An arginine stands on a helix of our target, a positive charge beside a largely hydrophobic surface of helices and an exposed strand. The target is a GAF domain-containing protein from Cupriavidus, and we are editing a 69-residue minibinder against it.

Here is the target: MTETVNDAAPCVVTLPVPLLAALCDTLARAAKPAIAFDAIGSATAALLGPGLLTINAYRRASSEVVRLWSSDTTAYPVGGRKYKADTPWTRWVLHQGEVFVGEGDAALEAVFDDISTIRGLALSAVVNVPVCERGHCVGTFNFLAARNAWTQSEVAVLRVLAQMAAPAVMAASGCLMPPT

And here is the starting binder: MDLIDFDKDEDSGIDYEELENIAEDVIEQIKTKKTIDANLNDEELDALAYLFGVYPGEFLKILAKYEKK

In silico complex, binder last:
């Protein structure tokens, strides 16, 4: 079981240009963060297949994540929040801005407090991508799927999609908290 | 986000024209192959993600400049 993937080697990324252009057009014109998130969620499903996508804001001052968007609002409603204690995972993803790749139940248990919900959805692998703005993690982009392993190309696509969400994450975070 | 006056750490030397140049090879593959189908190192992947995520309007302008009309 592999808990972490270092991006030491180049990888082949396959991104259809018509899909990418349509997504960028939507993002450039989106009046609300929800529009951007919906478009990114649809693109994720088109490129990576079925799974669970959640997009969270990270509030560093209070050590909390707040769910901004979910592809399954019944299981993972918008607005859910969690305190994030200092763990190897929070140091890797939230503080160091590194991608976490989890394959199999043990890796998922290291990340998720409620593994029973994930098992109930038949999900067995995760990629957690920090969403970064100016070198600081401002959120997370979390894709879970029923698979045994992730390829480097799939992780690279998720890294691109996660960063495409960054302006919407920032905008939605401002709505949750006053600007400073 | 907006098209010009980005606030990157090296912003004194970077402008709209320089952003185009940084991503030029990646954009050319997009234009010529209808897919990105190449080995991208971390820097190239980050540049692509930055262009698409922070400046999608700039990407669309670049793409329109290279499309046939």

Nothing here is measured in an experiment; every structure and binding effect is a computational prediction.

The binder pairs its strand with the target's and lays its second helix across the target's helices, where that arginine, R159, sits. Each mutant carries substitutions in the binder and is compared with the parent sequence, meaning the best design so far.

We begin with P56S, in the second helix, where proline rests against target C24, L27 and A28. It makes for an essentially unchanged binder in the prediction. Serine finds no stable partner and some packing elsewhere fades, so the proline's contacts seem dispensable. We keep the proline.

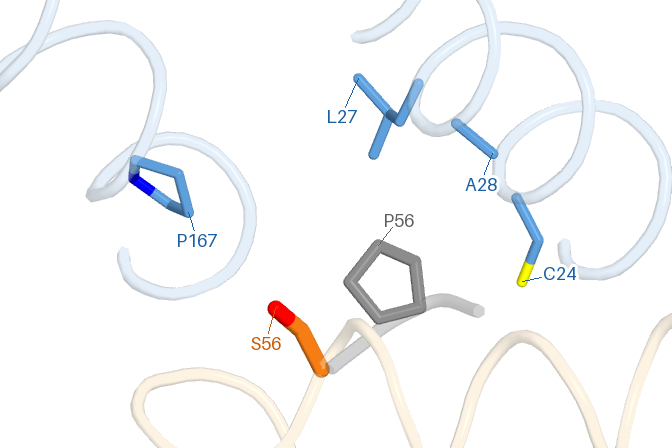
P56S near target C24, L27, A28 and P167, with the old side chain gray, the new one orange and target residues blue. Here and below, any dashes link polar atoms that lie close in one sampled model; the discussion ignores those that don't recur across predictions.

Next come L45I and A49K, in the same helix. The leucine meets target A156, R159 and V160; the alanine, V160 and Q163. Together they are predicted to be detrimental to binding, and we drop them. The binder has no reliable placement. A long, charged lysine may not fit here, but the pair doesn't isolate it.

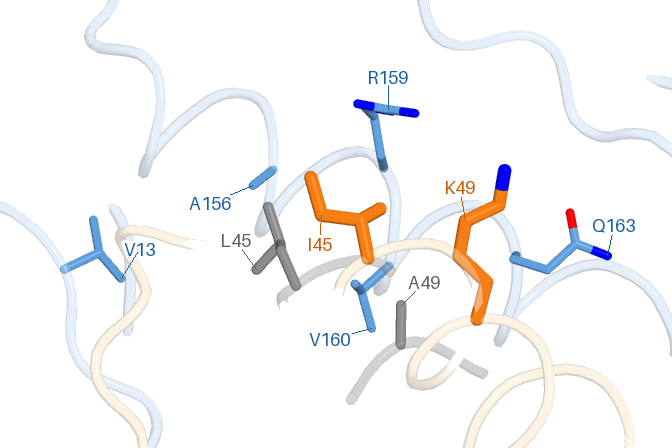
L45I and A49K with target V13, A156, R159, V160 and Q163.

Now A49G alone, removing the methyl group that faces target V160 and Q163. The predicted verdict: far better, and this becomes the parent sequence. Glycine only grazes those residues and M164, while binder D42 gains packing on target R159, and binder L63 on target L20. Perhaps having no side chain lets the helix settle more comfortably.

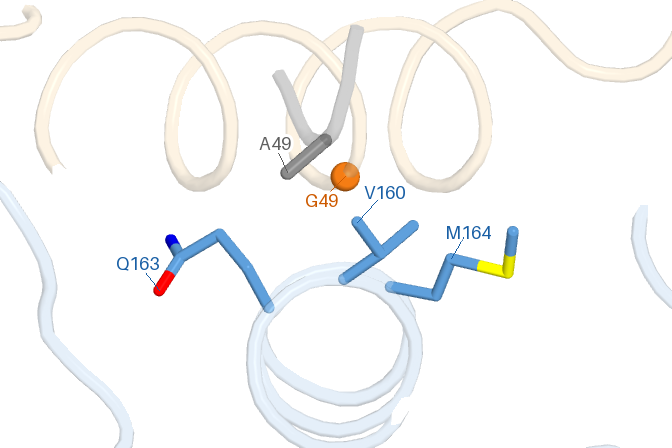
A49G facing target V160, Q163 and M164.

The next mutant combines D37H, D46F and G49T. Binder D37 hydrogen-bonds to target T14, D46 forms a salt bridge with target R159, and G49 brushes the same helix. These likely make a far looser binder, and we discard it. No dependable pose emerges. Losing the salt bridge or crowding position 49 could each contribute.

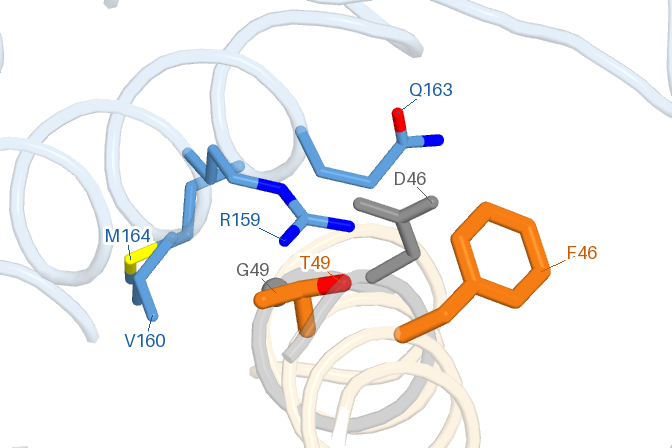
G49T and D46F with target R159, V160, Q163 and M164.

Take D11R, T35N and I36M. The loop aspartate skims target R134. In the strand, T35 leans on target T14, while I36 packs against target L20 and bonds to L15 through its backbone. This mutant performs far worse than the parent sequence in the model, and is dropped. The pose shifts: R11 has no lasting partner, N35 and M36 make only glancing contact, and binder K34 loses its backbone bond to target V17. Disrupted strand pairing is a plausible cause.

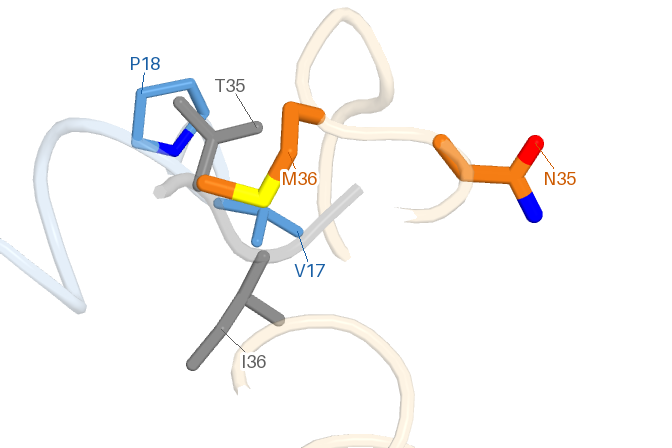
I36M and T35N near target V17 and P18, with the old binder laid onto the new pose.

D46E lengthens the acid that pairs with target R159 by one carbon. It makes for a worse predicted binder, so aspartate stays. Glutamate preserves the salt bridge and adds packing on target Q163, though binder L63 leaves target L20. Charge alone doesn't explain this; the shorter reach may fit better.

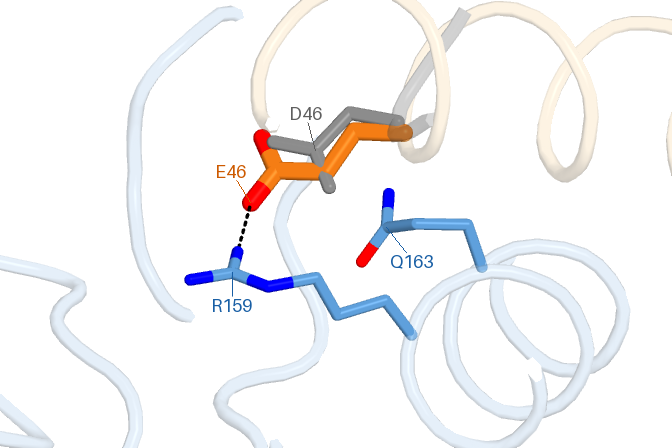
D46E beside target R159 and Q163.

Now A38L with F59M. The strand alanine makes a backbone bond to target V13, and the helix phenylalanine just reaches target C24. The pair is predicted to be beneficial, and we carry both forward. Leucine nestles against target L15, A156 and V157, while methionine remains peripheral. Several hydrogen bonds along the strand disappear, so the new hydrophobic packing may outweigh them, though neither substitution is tested alone.

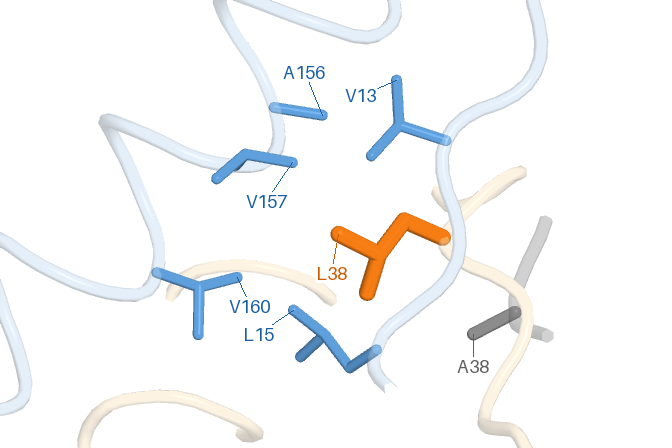
A38L among target V13, L15, A156, V157 and V160.

D46N removes the charge from the salt bridge to target R159. The computed call: no real difference, and we keep aspartate. Asparagine hydrogen-bonds to the arginine and lies against it. Alongside glutamate, this suggests that a short polar side chain matters more than the charge.

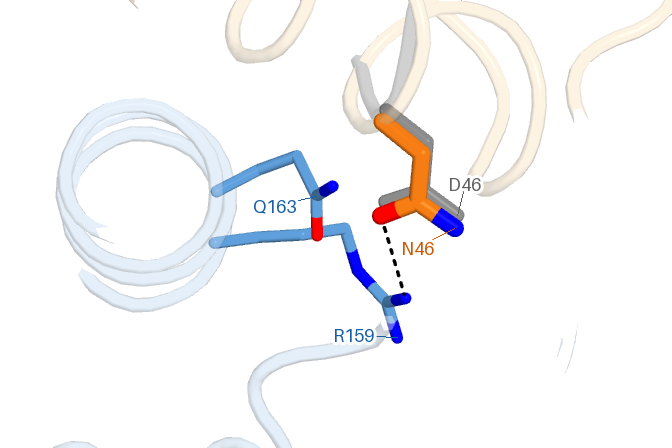
D46N beside target R159 and Q163.

L38F puts a ring where leucine contacts target L15, A156 and V157. It likely makes the binder far looser, so leucine stays. Position 38 regains its backbone bond to target V13, and binder D37 its bond to target T14, but the leucine's packing is gone. The hollow probably cannot accommodate a rigid ring.

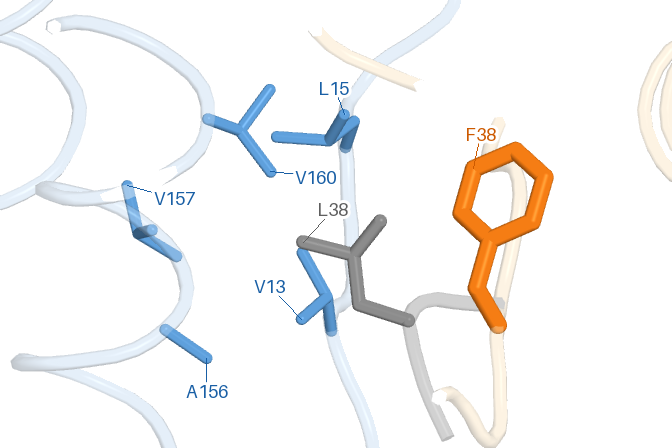
L38F with target V13, L15, A156, V157 and V160.

Y50W enlarges a helix residue that hardly reaches target Q163. The mutant performs on par with the parent sequence in the model, and we retain tyrosine. Tryptophan does pack against target E133 and A166, but extra contact at this apparent rim seems to buy little.

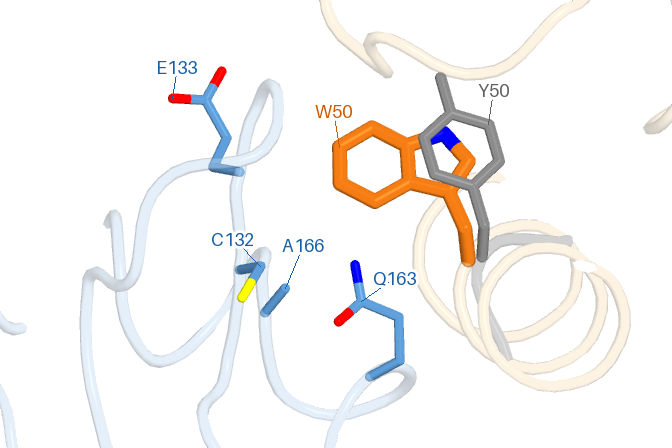
Y50W near target C132, E133, Q163 and A166.

Further along the helix we try L60F, where leucine lies on target A21 and D25. It makes for a better predicted binder and joins the parent sequence. Phenylalanine keeps both contacts and adds target C24, which binder L63 now reaches too. The broader side chain probably covers this helix face more fully.

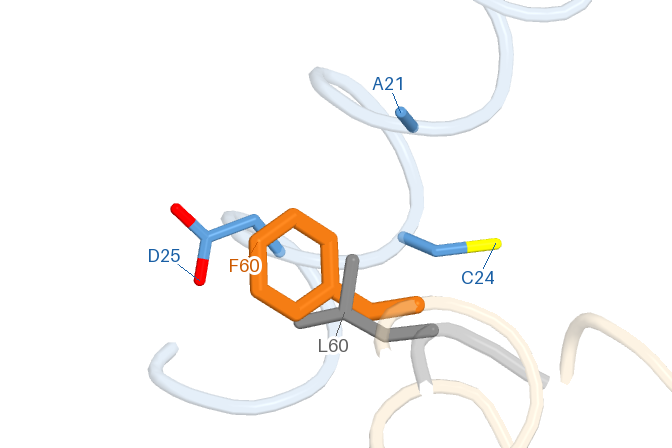
L60F against target A21, C24 and D25.

Then D37K, P56S and L63F. Binder D37 now has no regular partner, P56 sits on target C24, L27 and A28, and L63 on target V17, L20, A21 and C24. The trio is predicted to be beneficial, and we adopt all three. Lysine packs on target V12, serine hydrogen-bonds to the backbone of target A28, and phenylalanine covers the leucine's patch, perhaps more snugly. Binder D9 also gains a salt bridge with target R134. We cannot divide the credit, and P56S alone was neutral earlier.

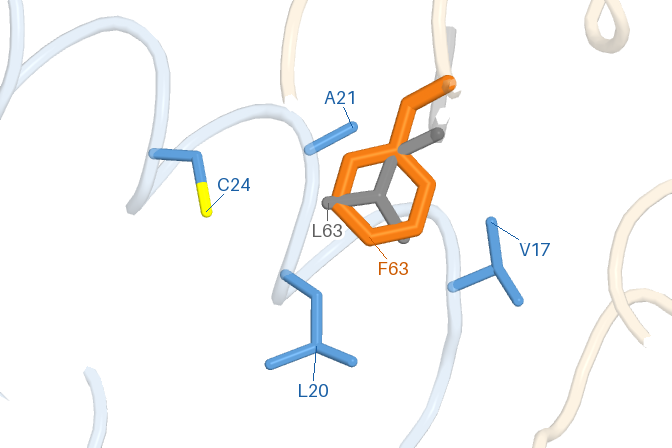
L63F over target V17, L20, A21 and C24.

Now I36M with G49A. Isoleucine packs on target L15 and L20, with a backbone bond to L15, and glycine sits lightly against target V160, Q163 and M164. The predicted verdict: far worse, so neither is kept. Methionine holds L15 but loses L20. Alanine presses on V160 and Q163, while binder D42 and L45 lose packing. That fits the earlier preference for glycine, although methionine may also be costly.

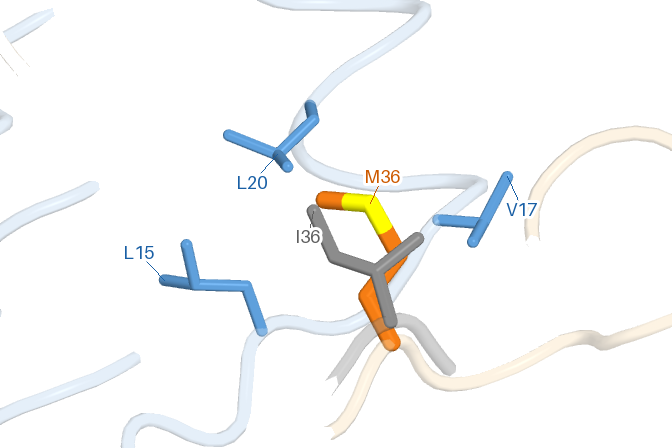
I36M beside target L15, V17 and L20.

F63H swaps the ring covering target V17, L20, A21 and C24 for a smaller, polar one. It likely makes a looser binder, and phenylalanine stays. Histidine reaches only V17 and A21, suggesting that this patch favors a larger, nonpolar side chain.

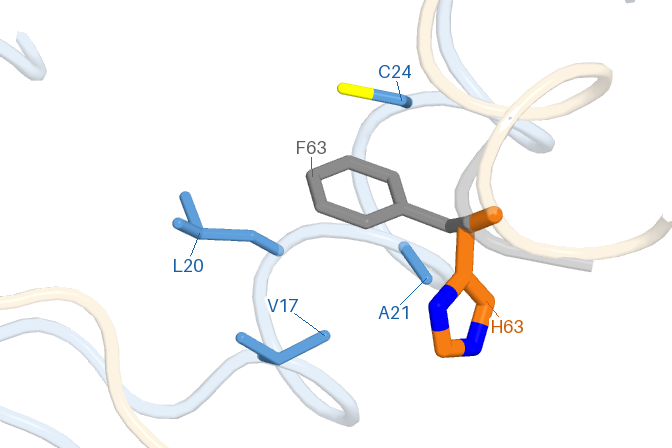
F63H over target V17, L20, A21 and C24.

Consider L45I with K69Q. The leucine contacts target V13, A156, R159 and V160; the terminal lysine has no steady partner. The mutant performs about as well as the parent sequence in the model, and is not adopted. Isoleucine keeps only A156 and R159, and glutamine stays unengaged. That tolerance points toward A49K as the trouble in the earlier pair, although the surrounding sequence has changed.

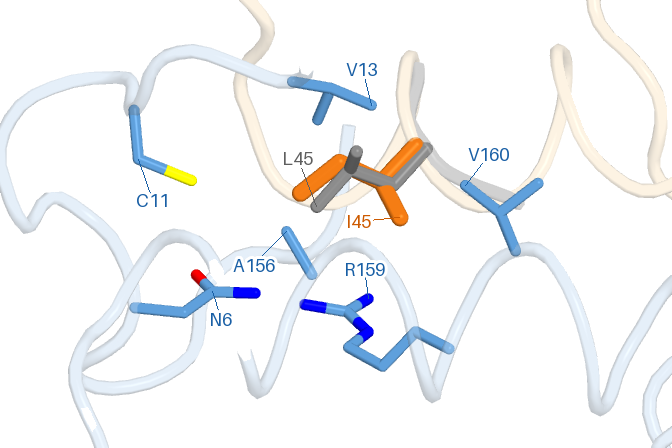
L45I with target N6, C11, V13, A156, R159 and V160.

Now N39E and F60D. The strand asparagine rests on target P10 and hydrogen-bonds to the backbone of target C11; the phenylalanine covers target A21, C24 and D25. The pair makes for an essentially unchanged binder in the prediction, and the parent sequence stands. Glutamate keeps only P10. Aspartate sits near the like charge of target D25 but forms a salt bridge with target R29, which may offset that repulsion and the lost packing.

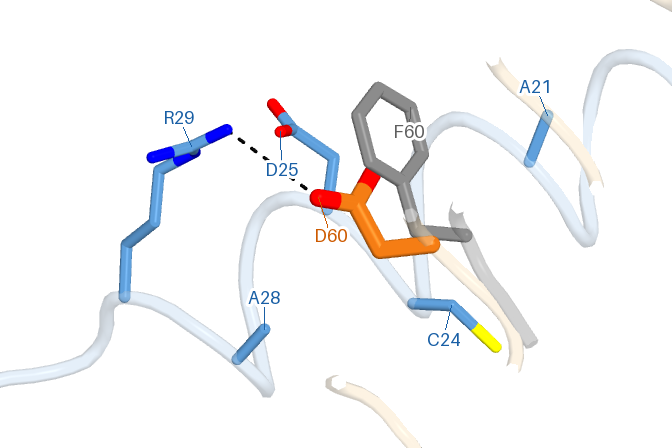
F60D near target A21, C24, D25, A28 and R29.

The best design overall carries D37K, A38L, A49G, P56S, F59M, L60F and L63F. It is predicted to be far better than the start, with a confidently modelled interface.

Here is its sequence: MDLIDFDKDEDSGIDYEELENIAEDVIEQIKTKKTIKLNLNDEELDALGYLFGVYSGEMFKIFAKYEKK

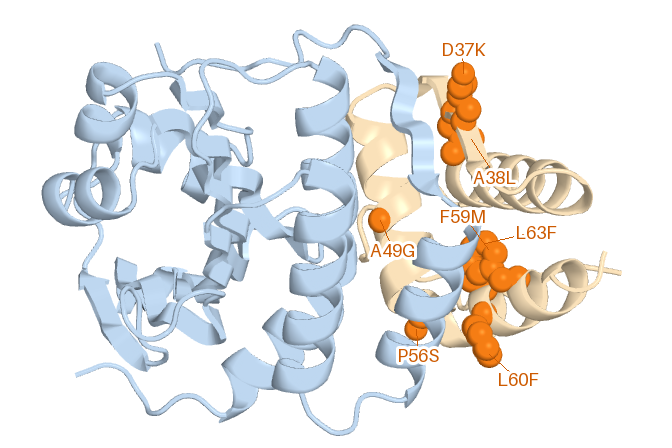
The final complex, target pale blue and binder pale orange, with side chains that differ from the start as orange spheres.

So what does this target want? The predictions favor a binder strand paired with the target's stretch from C11 to V17, carrying isoleucine at 36 and leucine at 38. On the binder's second helix, they favor glycine at 49, a branched hydrophobic residue at 45, and a short polar one, aspartate or asparagine, at 46 facing target R159. Binder F52 and F63 cover the hydrophobic patch around target L20 and C24. Position 60 does better with phenylalanine than leucine, though an aspartate reaching target R29 appears tolerable, and positions 50 and 56 seem permissive.

The predictions argue against a side chain at 49, phenylalanine at 38, glutamate at 46 and histidine at 63. Methionine at 36 is suspect too, though it never appears alone. Across these models, how well a side chain fits seems to count for more than how many contacts it adds.